# Substitutions in a minibinder against a HigA family antidote protein

The target was the addiction module antidote protein, HigA family, from Enterobacterales.

Target sequence: MNKMMANPPSVGEILVEEFLKPCNITQQQLADAMGISRKVVSQIVNGSRRLTVAEGALIAALFDMSCDFFLNIQHMSDRWEAHLLTEKHRWTPLVPSEFPYDDEVAAPAK

Starting minibinder sequence: SDAAKRFFRRAIDNATPDERRAILEVFGFDSADDLLEFVDDIDDQDELEDALIIVKMIRPFVRINRPYRRFLRLFLGDDDDDDD

The predicted pose of the binder on its target:
Amino acid sequence: MNKMMANPPSVGEILVEEFLKPCNITQQQLADAMGISRKVVSQIVNGSRRLTVAEGALIAALFDMSCDFFLNIQHMSDRWEAHLLTEKHRWTPLVPSEFPYDDEVAAPAK
Amino acid sequence: SDAAKRFFRRAIDNATPDERRAILEVFGFDSADDLLEFVDDIDDQDELEDALIIVKMIRPFVRINRPYRRFLRLFLGDDDDDDD
Repeated sequence: MNKMMANPPSVGEILVEEFLKPCNITQQQLADAMGISRKVVSQIVNGSRRLTVAEGALIAALFDMSCDFFLNIQHMSDRWEAHLLTEKHRWTPLVPSEFPYDDEVAAPAK
Repeated sequence: SDAAKRFFRRAIDNATPDERRAILEVFGFDSADDLLEFVDDIDDQDELEDALIIVKMIRPFVRINRPYRRFLRLFLGDDDDDDD
């Protein structure tokens, strides 16, 4: 039980374990197909670099998935991490608990 | 589309017993064969890819013995209005 605070899987972890390895695709082959350096692929895989919109769409096309497939995975991991952080921290809202009715929300602020 | 079905089948075939049980429970099936037949009949690419994402994300949670139901409620648009 050495990983008591396990984060959700990153898109890079999913890419390697669930797509590259099962298809016998190396990180160098992926880099070549994407037209980027092997170092950039390694950074995506280890989580130090996020997928850009273009990278996500390209990887999805390479695996014959819809363009947002890997971007959706990255987003789901981000949302889970946000929930973990919110449970760990007790952040105080800047908005009041007695928020105005709809007509007051439409009024311009001074 | 054929790629997503093949990835789905591979994910089920390579799943541990605990992973397979969790996946079957989430999708509401009694057997992996019934689930795979259902997936083979999915024509909507978005529906198929959503199912694949669910499977791919559940397996790491089960692998590290971490509860996945809260994760799924967040991302499947569950209307859980629990006040807690």

All structures and binding changes reported here were computed rather than measured.

## 1. P60L

The first candidate carried P60L in binder helix 4, where the proline rested against target P9. With P60L in place, predicted binding rose. The leucine retained P9 and reached target E13 and I14, while binder R63 gained salt bridges to target E17 and E18. Leucine probably covered more surface and suited the helix better than proline. This candidate became the template for further substitutions.

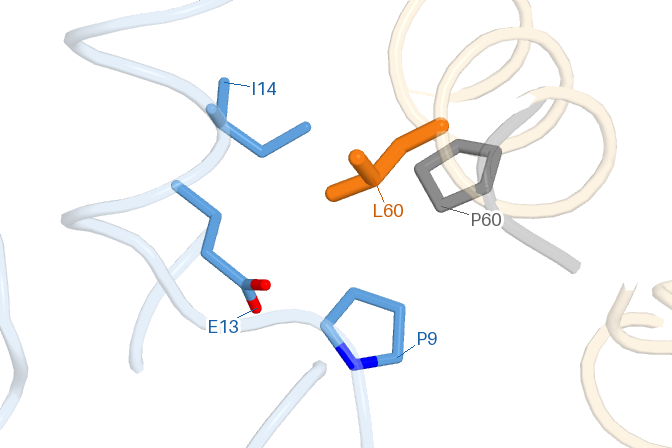
P60L beside target P9, E13 and I14, with the old side chain gray, the new one orange and target residues blue. Here and below, any dashes link polar atoms that lie close in one sampled model; the text counts only contacts that most of the models share.

## 2. F27A

F27A removed a ring from binder helix 2 that had no stable contact with the target. With F27A, the modelled association seemed to hold. Alanine made no stable contact either, suggesting that the position mattered little to the interface. The template was unchanged.

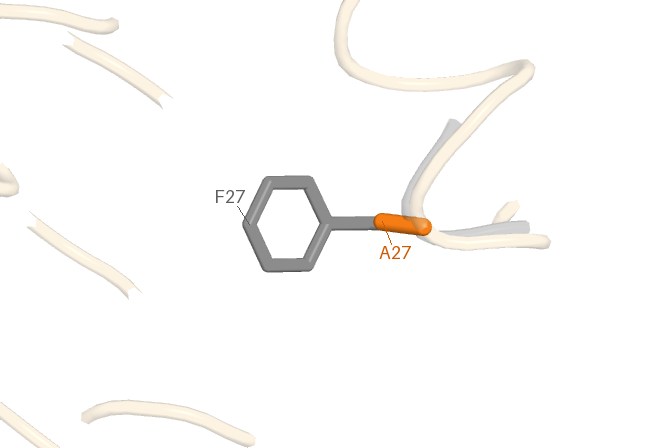
F27A, with no target residue near enough to be drawn.

## 3. A4I

A4I enlarged a residue in binder helix 1 that lay against target M65. Much weaker binding was computed for A4I, and it was dropped. Isoleucine still touched M65 and found no new partner, so its branched side chain may have crowded a space sized for alanine.

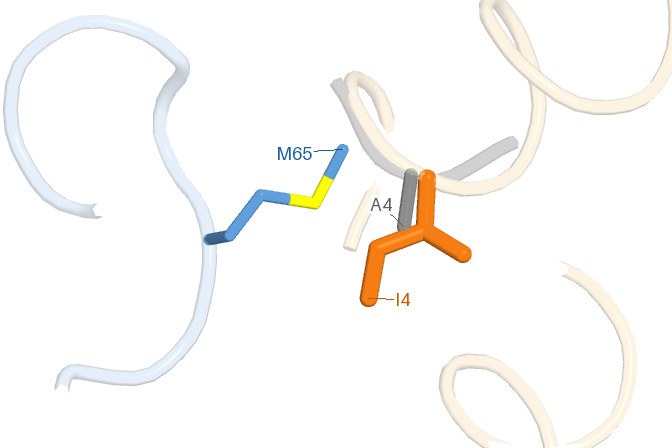
A4I beside target M65.

## 4. N65M

N65M replaced a binder loop residue with no persistent target contact. The predicted outcome for target engagement was a large loss, and the template stood. Methionine also lacked a partner, but binder F61 lost target P9, and binder F71 lost target M76 and W80. The asparagine may have supported a loop shape that positioned helices 4 and 5.

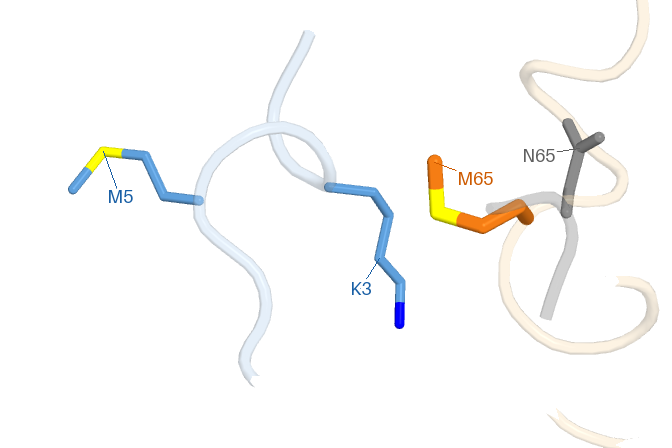
N65M with target K3 and M5.

## 5. A3L

A3L altered binder helix 1 where alanine touched target D64. Once A3L was introduced, the modelled interaction weakened. Leucine met target F63 instead, and binder R59 no longer packed against target E18. The added bulk possibly shifted the binder's seating, and A3 was retained.

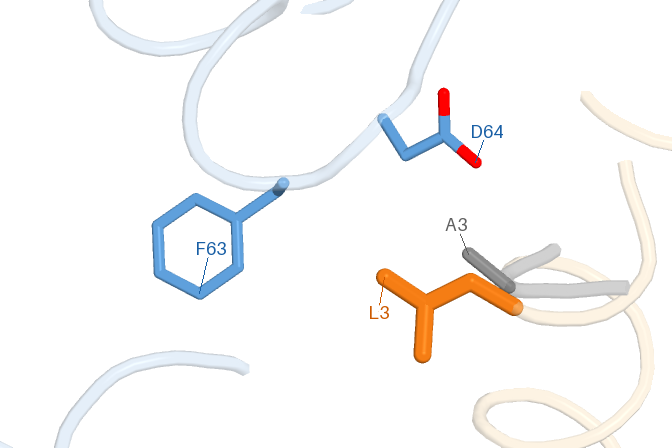
A3L beside target F63 and D64.

## 6. M57T, R70P, L74E and L76F

This candidate combined M57T in binder helix 4 with R70P, L74E and L76F in helix 5. M57 had touched target P9, I14 and M76, R70 had formed a salt bridge with target E87, and L74 had lain against target W80 and H83. L76 had no regular partner. With all four in place, predicted binding rose, and the candidate became the template.

T57 kept only target P9, P70 grazed target A6, E74 had no stable contact, and F76 settled against target M76. Binder R66 gained packing with target N7 and a hydrogen bond to the P8 backbone. Binder F71 traded target W80 for P9, and binder L60 lost target P9 and I14. A closer fit to the target's N-terminal loop may have helped, but no single substitution could be credited.

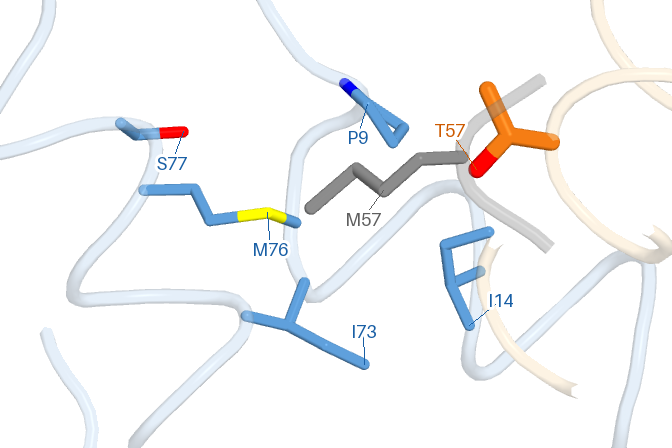
M57T with target P9, I14, I73, M76 and S77.

## 7. A3I and E74S

A3I changed the binder alanine beside target D64, and E74S changed a helix 5 residue without a stable partner. With this pair, the computed association seemed to deteriorate sharply, and neither was kept. I3 stayed on target D64, S74 only brushed target W80 and H83, and binder R66 and F75 lost their contacts with target P8. Crowding at position 3 would agree with A3L, although E74S could also have contributed.

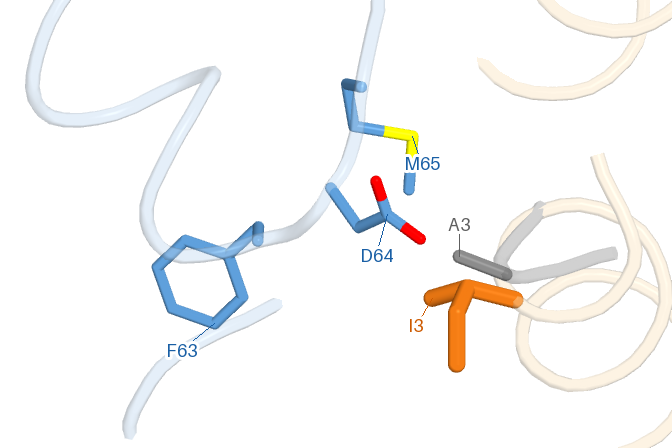
A3I with target F63, D64 and M65.

## 8. F61L and R66D

F61L replaced a ring in binder helix 4 that touched target P9. R66D reversed the charge of a loop residue that hydrogen-bonded to the target backbone at N7 and P8 and formed a salt bridge with target E13. Weaker binding was computed for the pair, so the template stood.

L61 still met target P9, but D66 merely skimmed target A6, and binder F71 lost target P9 and M76. Aspartate was probably too short to replace arginine and unsuited to the acidic E13, though its effect was not separated from that of F61L.

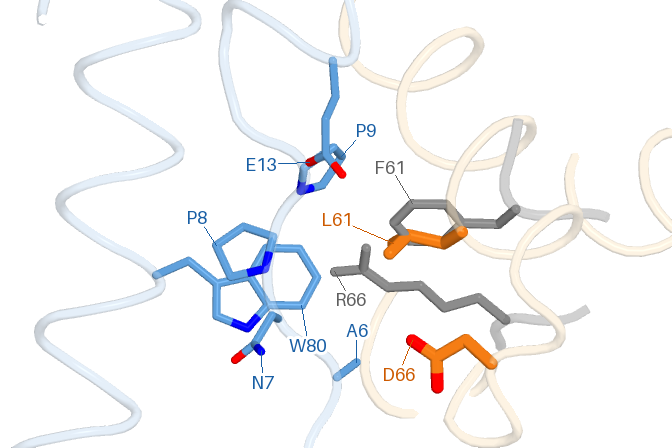
R66D and F61L with target A6, N7, P8, P9, E13 and W80.

## 9. R10K and L52F

R10K altered a binder helix 1 residue that lightly touched target P22 and C23, and L52F a helix 4 residue seated on target M65 and F69. The expected outcome for engagement was a large loss, and both were discarded.

K10 lay against target P22, and F52 added target F19 to its partners. However, binder K56, R59 and L60 lost packing with target F19, E18 and E17, respectively. The larger ring may have displaced helix 4, but a role for R10K could not be excluded.

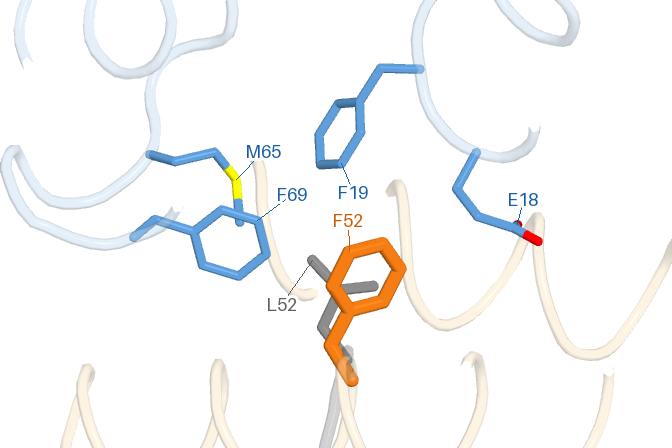
L52F with target E18, F19, M65 and F69.

## 10. F7L

F7L removed a ring in binder helix 1 that nestled among target F19, C23 and M65. Once F7L was introduced, the predicted interaction weakened. Leucine reached only F19, and binder F75 lost target P8 and R79, although binder E74 gained a salt bridge to R79. The ring, which was retained, apparently filled this hydrophobic patch better.

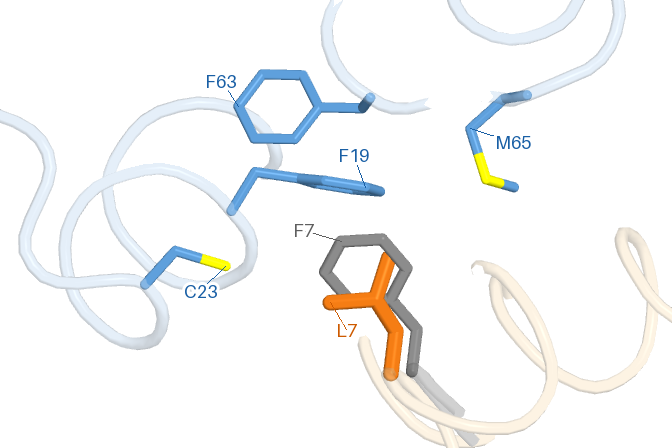
F7L with target F19, C23, F63 and M65.

## 11. R59T

R59T shortened a binder helix 4 residue that lay along target E18 and formed a salt bridge with it. With R59T in place, modelled binding fell, and the template kept its arginine. Threonine scarcely reached E18, so the lost charge pair and packing were the likely cause.

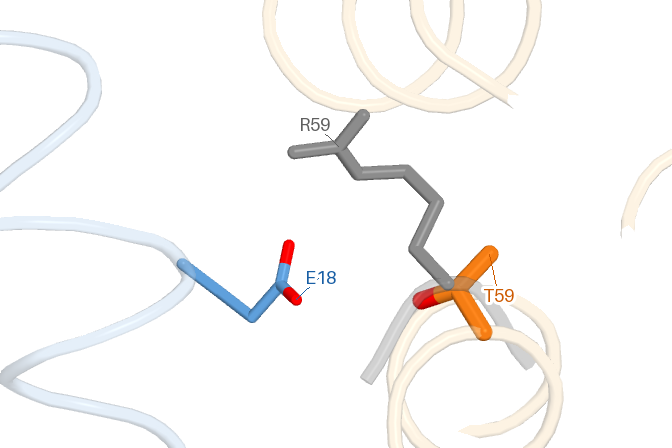
R59T beside target E18.

## 12. R66Q

R66Q neutralized the binder loop arginine that engaged target N7, P8 and E13. With R66Q, the predicted association seemed to deteriorate severely, and the candidate was set aside. Glutamine touched only target A6, while binder T57 lost target P9 and binder L60 lost target E13. Together with candidate 8, this suggested that arginine's reach and positive charge helped seat this template.

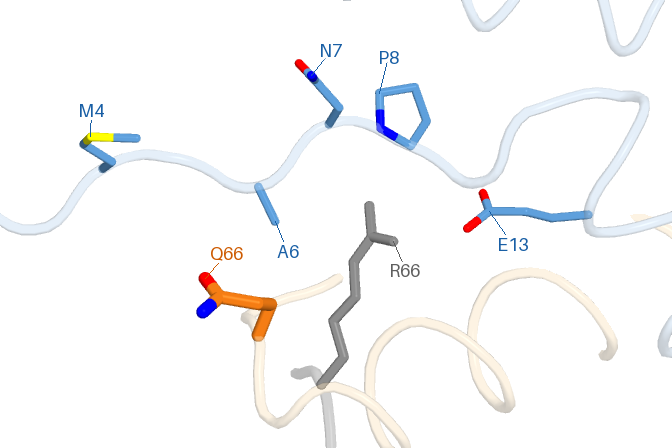
R66Q with target M4, A6, N7, P8 and E13.

## 13. E49Q, L52Y, I53Y and P70M

E49Q, L52Y and I53Y in binder helix 4 were combined with P70M in helix 5. E49 had hydrogen-bonded to target S66 and touched F69, despite lying near the like-charged target D68. L52 had covered target M65 and F69, I53 had covered target F69 and I73, and P70 had grazed target A6. Far weaker binding was computed for this set, and the template stood.

The binder could not be placed reliably on the target, so no new contacts could explain the result. Two tyrosines might have overfilled the surface around target F69.

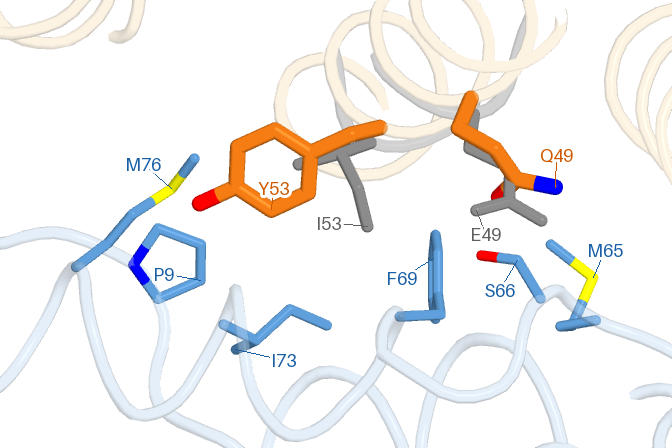
E49Q and I53Y with target P9, M65, S66, F69, I73 and M76.

## 14. F71V

F71V shrank a binder helix 5 residue that touched target P8, P9 and M76. The predicted outcome for engagement was an improvement, and this candidate became the template. Valine kept only P8, binder F75 gained target M5, and binder R66 lost its packing with target N7 and its hydrogen bond to P8. Those R66 contacts were evidently dispensable. The smaller residue may have let helix 5 settle, but the contacts did not clearly explain the gain.

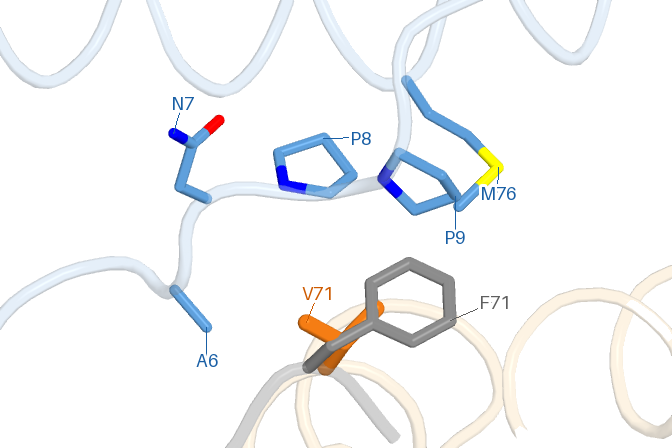
F71V with target A6, N7, P8, P9 and M76.

## 15. F75L

F75L replaced a ring in binder helix 5 that spanned target M5, P8, M76 and R79. Once F75L was introduced, the computed interaction weakened. Leucine held only M76 and was probably too small to bridge the target's N-terminal loop and the helix bearing M76 and R79. F75 was retained.

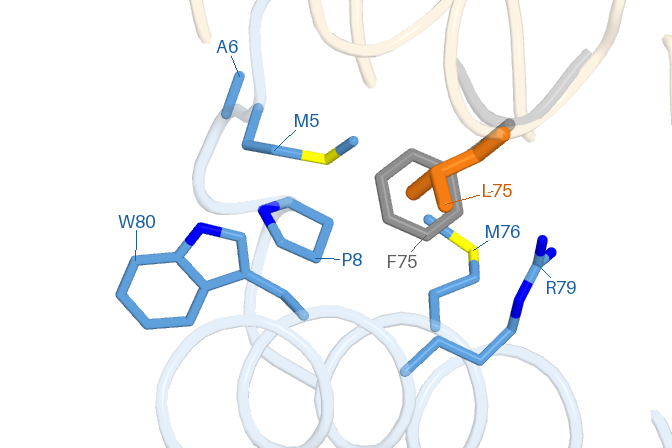
F75L with target M5, A6, P8, M76, R79 and W80.

## 16. K56A and I64K

K56A and I64K both lay in binder helix 4. K56 had touched target F19 and held target E18 through a salt bridge and a hydrogen bond to its backbone, whereas I64 had only brushed target E13. With both in place, predicted binding rose, and the pair was kept.

A56 sat against target I14 and E18, and K64 formed a salt bridge with target E13. Binder F7 and L52 lost target M65, but binder R59 kept its salt bridge to target E18. Moving the lysine may have spread positive charge better over the target's glutamates, although neither substitution was tested alone.

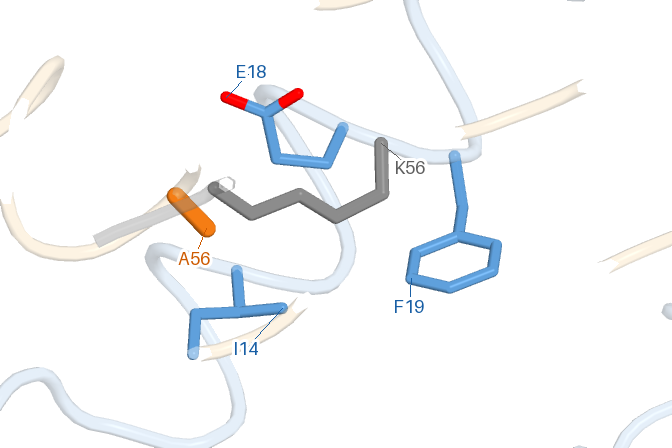
K56A with target I14, E18 and F19.

## Final design and target preferences

Candidate 16 was the best overall, carrying K56A, M57T, P60L, I64K, R70P, F71V, L74E and L76F. It was predicted to bind far better than the starting design, and its interface was modelled with confidence.

Final sequence: SDAAKRFFRRAIDNATPDERRAILEVFGFDSADDLLEFVDDIDDQDELEDALIIVATIRLFVRKNRPYRPVLREFFGDDDDDDD

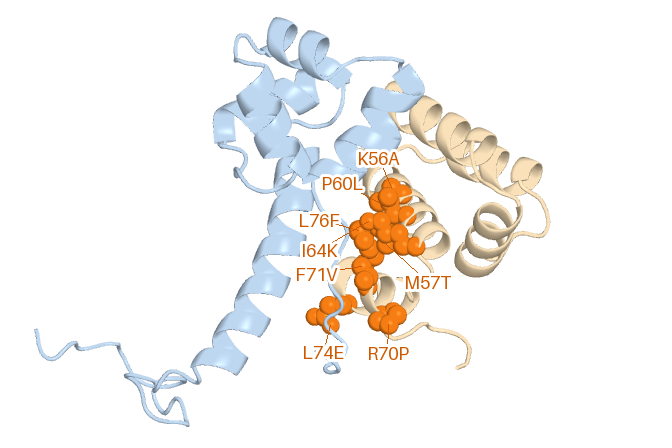
The final complex, with the target pale blue, the binder pale orange and side chains that differ from the start as orange spheres.

The predictions favored positive side chains on binder helix 4 facing the target's acidic helix, with R59, R63 and K64 paired to target E18, E17 and E13. Leucine was preferred to proline at binder position 60. Earlier in that helix, binder E49 hydrogen-bonded to target S66, and the aliphatic I53 covered target F69 and I73.

On either side, the predictions favored phenylalanine over leucine: binder F7 against target F19, C23 and F63, and binder F75 across target M5, P8, M76 and R79. Smaller residues suited other binder positions, with alanine at 3 and 4 and valine at 71. The binder loop fared best with N65 and R66, although neither was among the final contacts.

The predictions argued against adding bulk at binder positions 3 and 4, trimming the rings at 7 and 75, placing methionine at 65, or removing the positive charge at 59 or 66. Aromatic residues at 52 and 53 also appeared unfavorable, though they were tested only alongside other substitutions.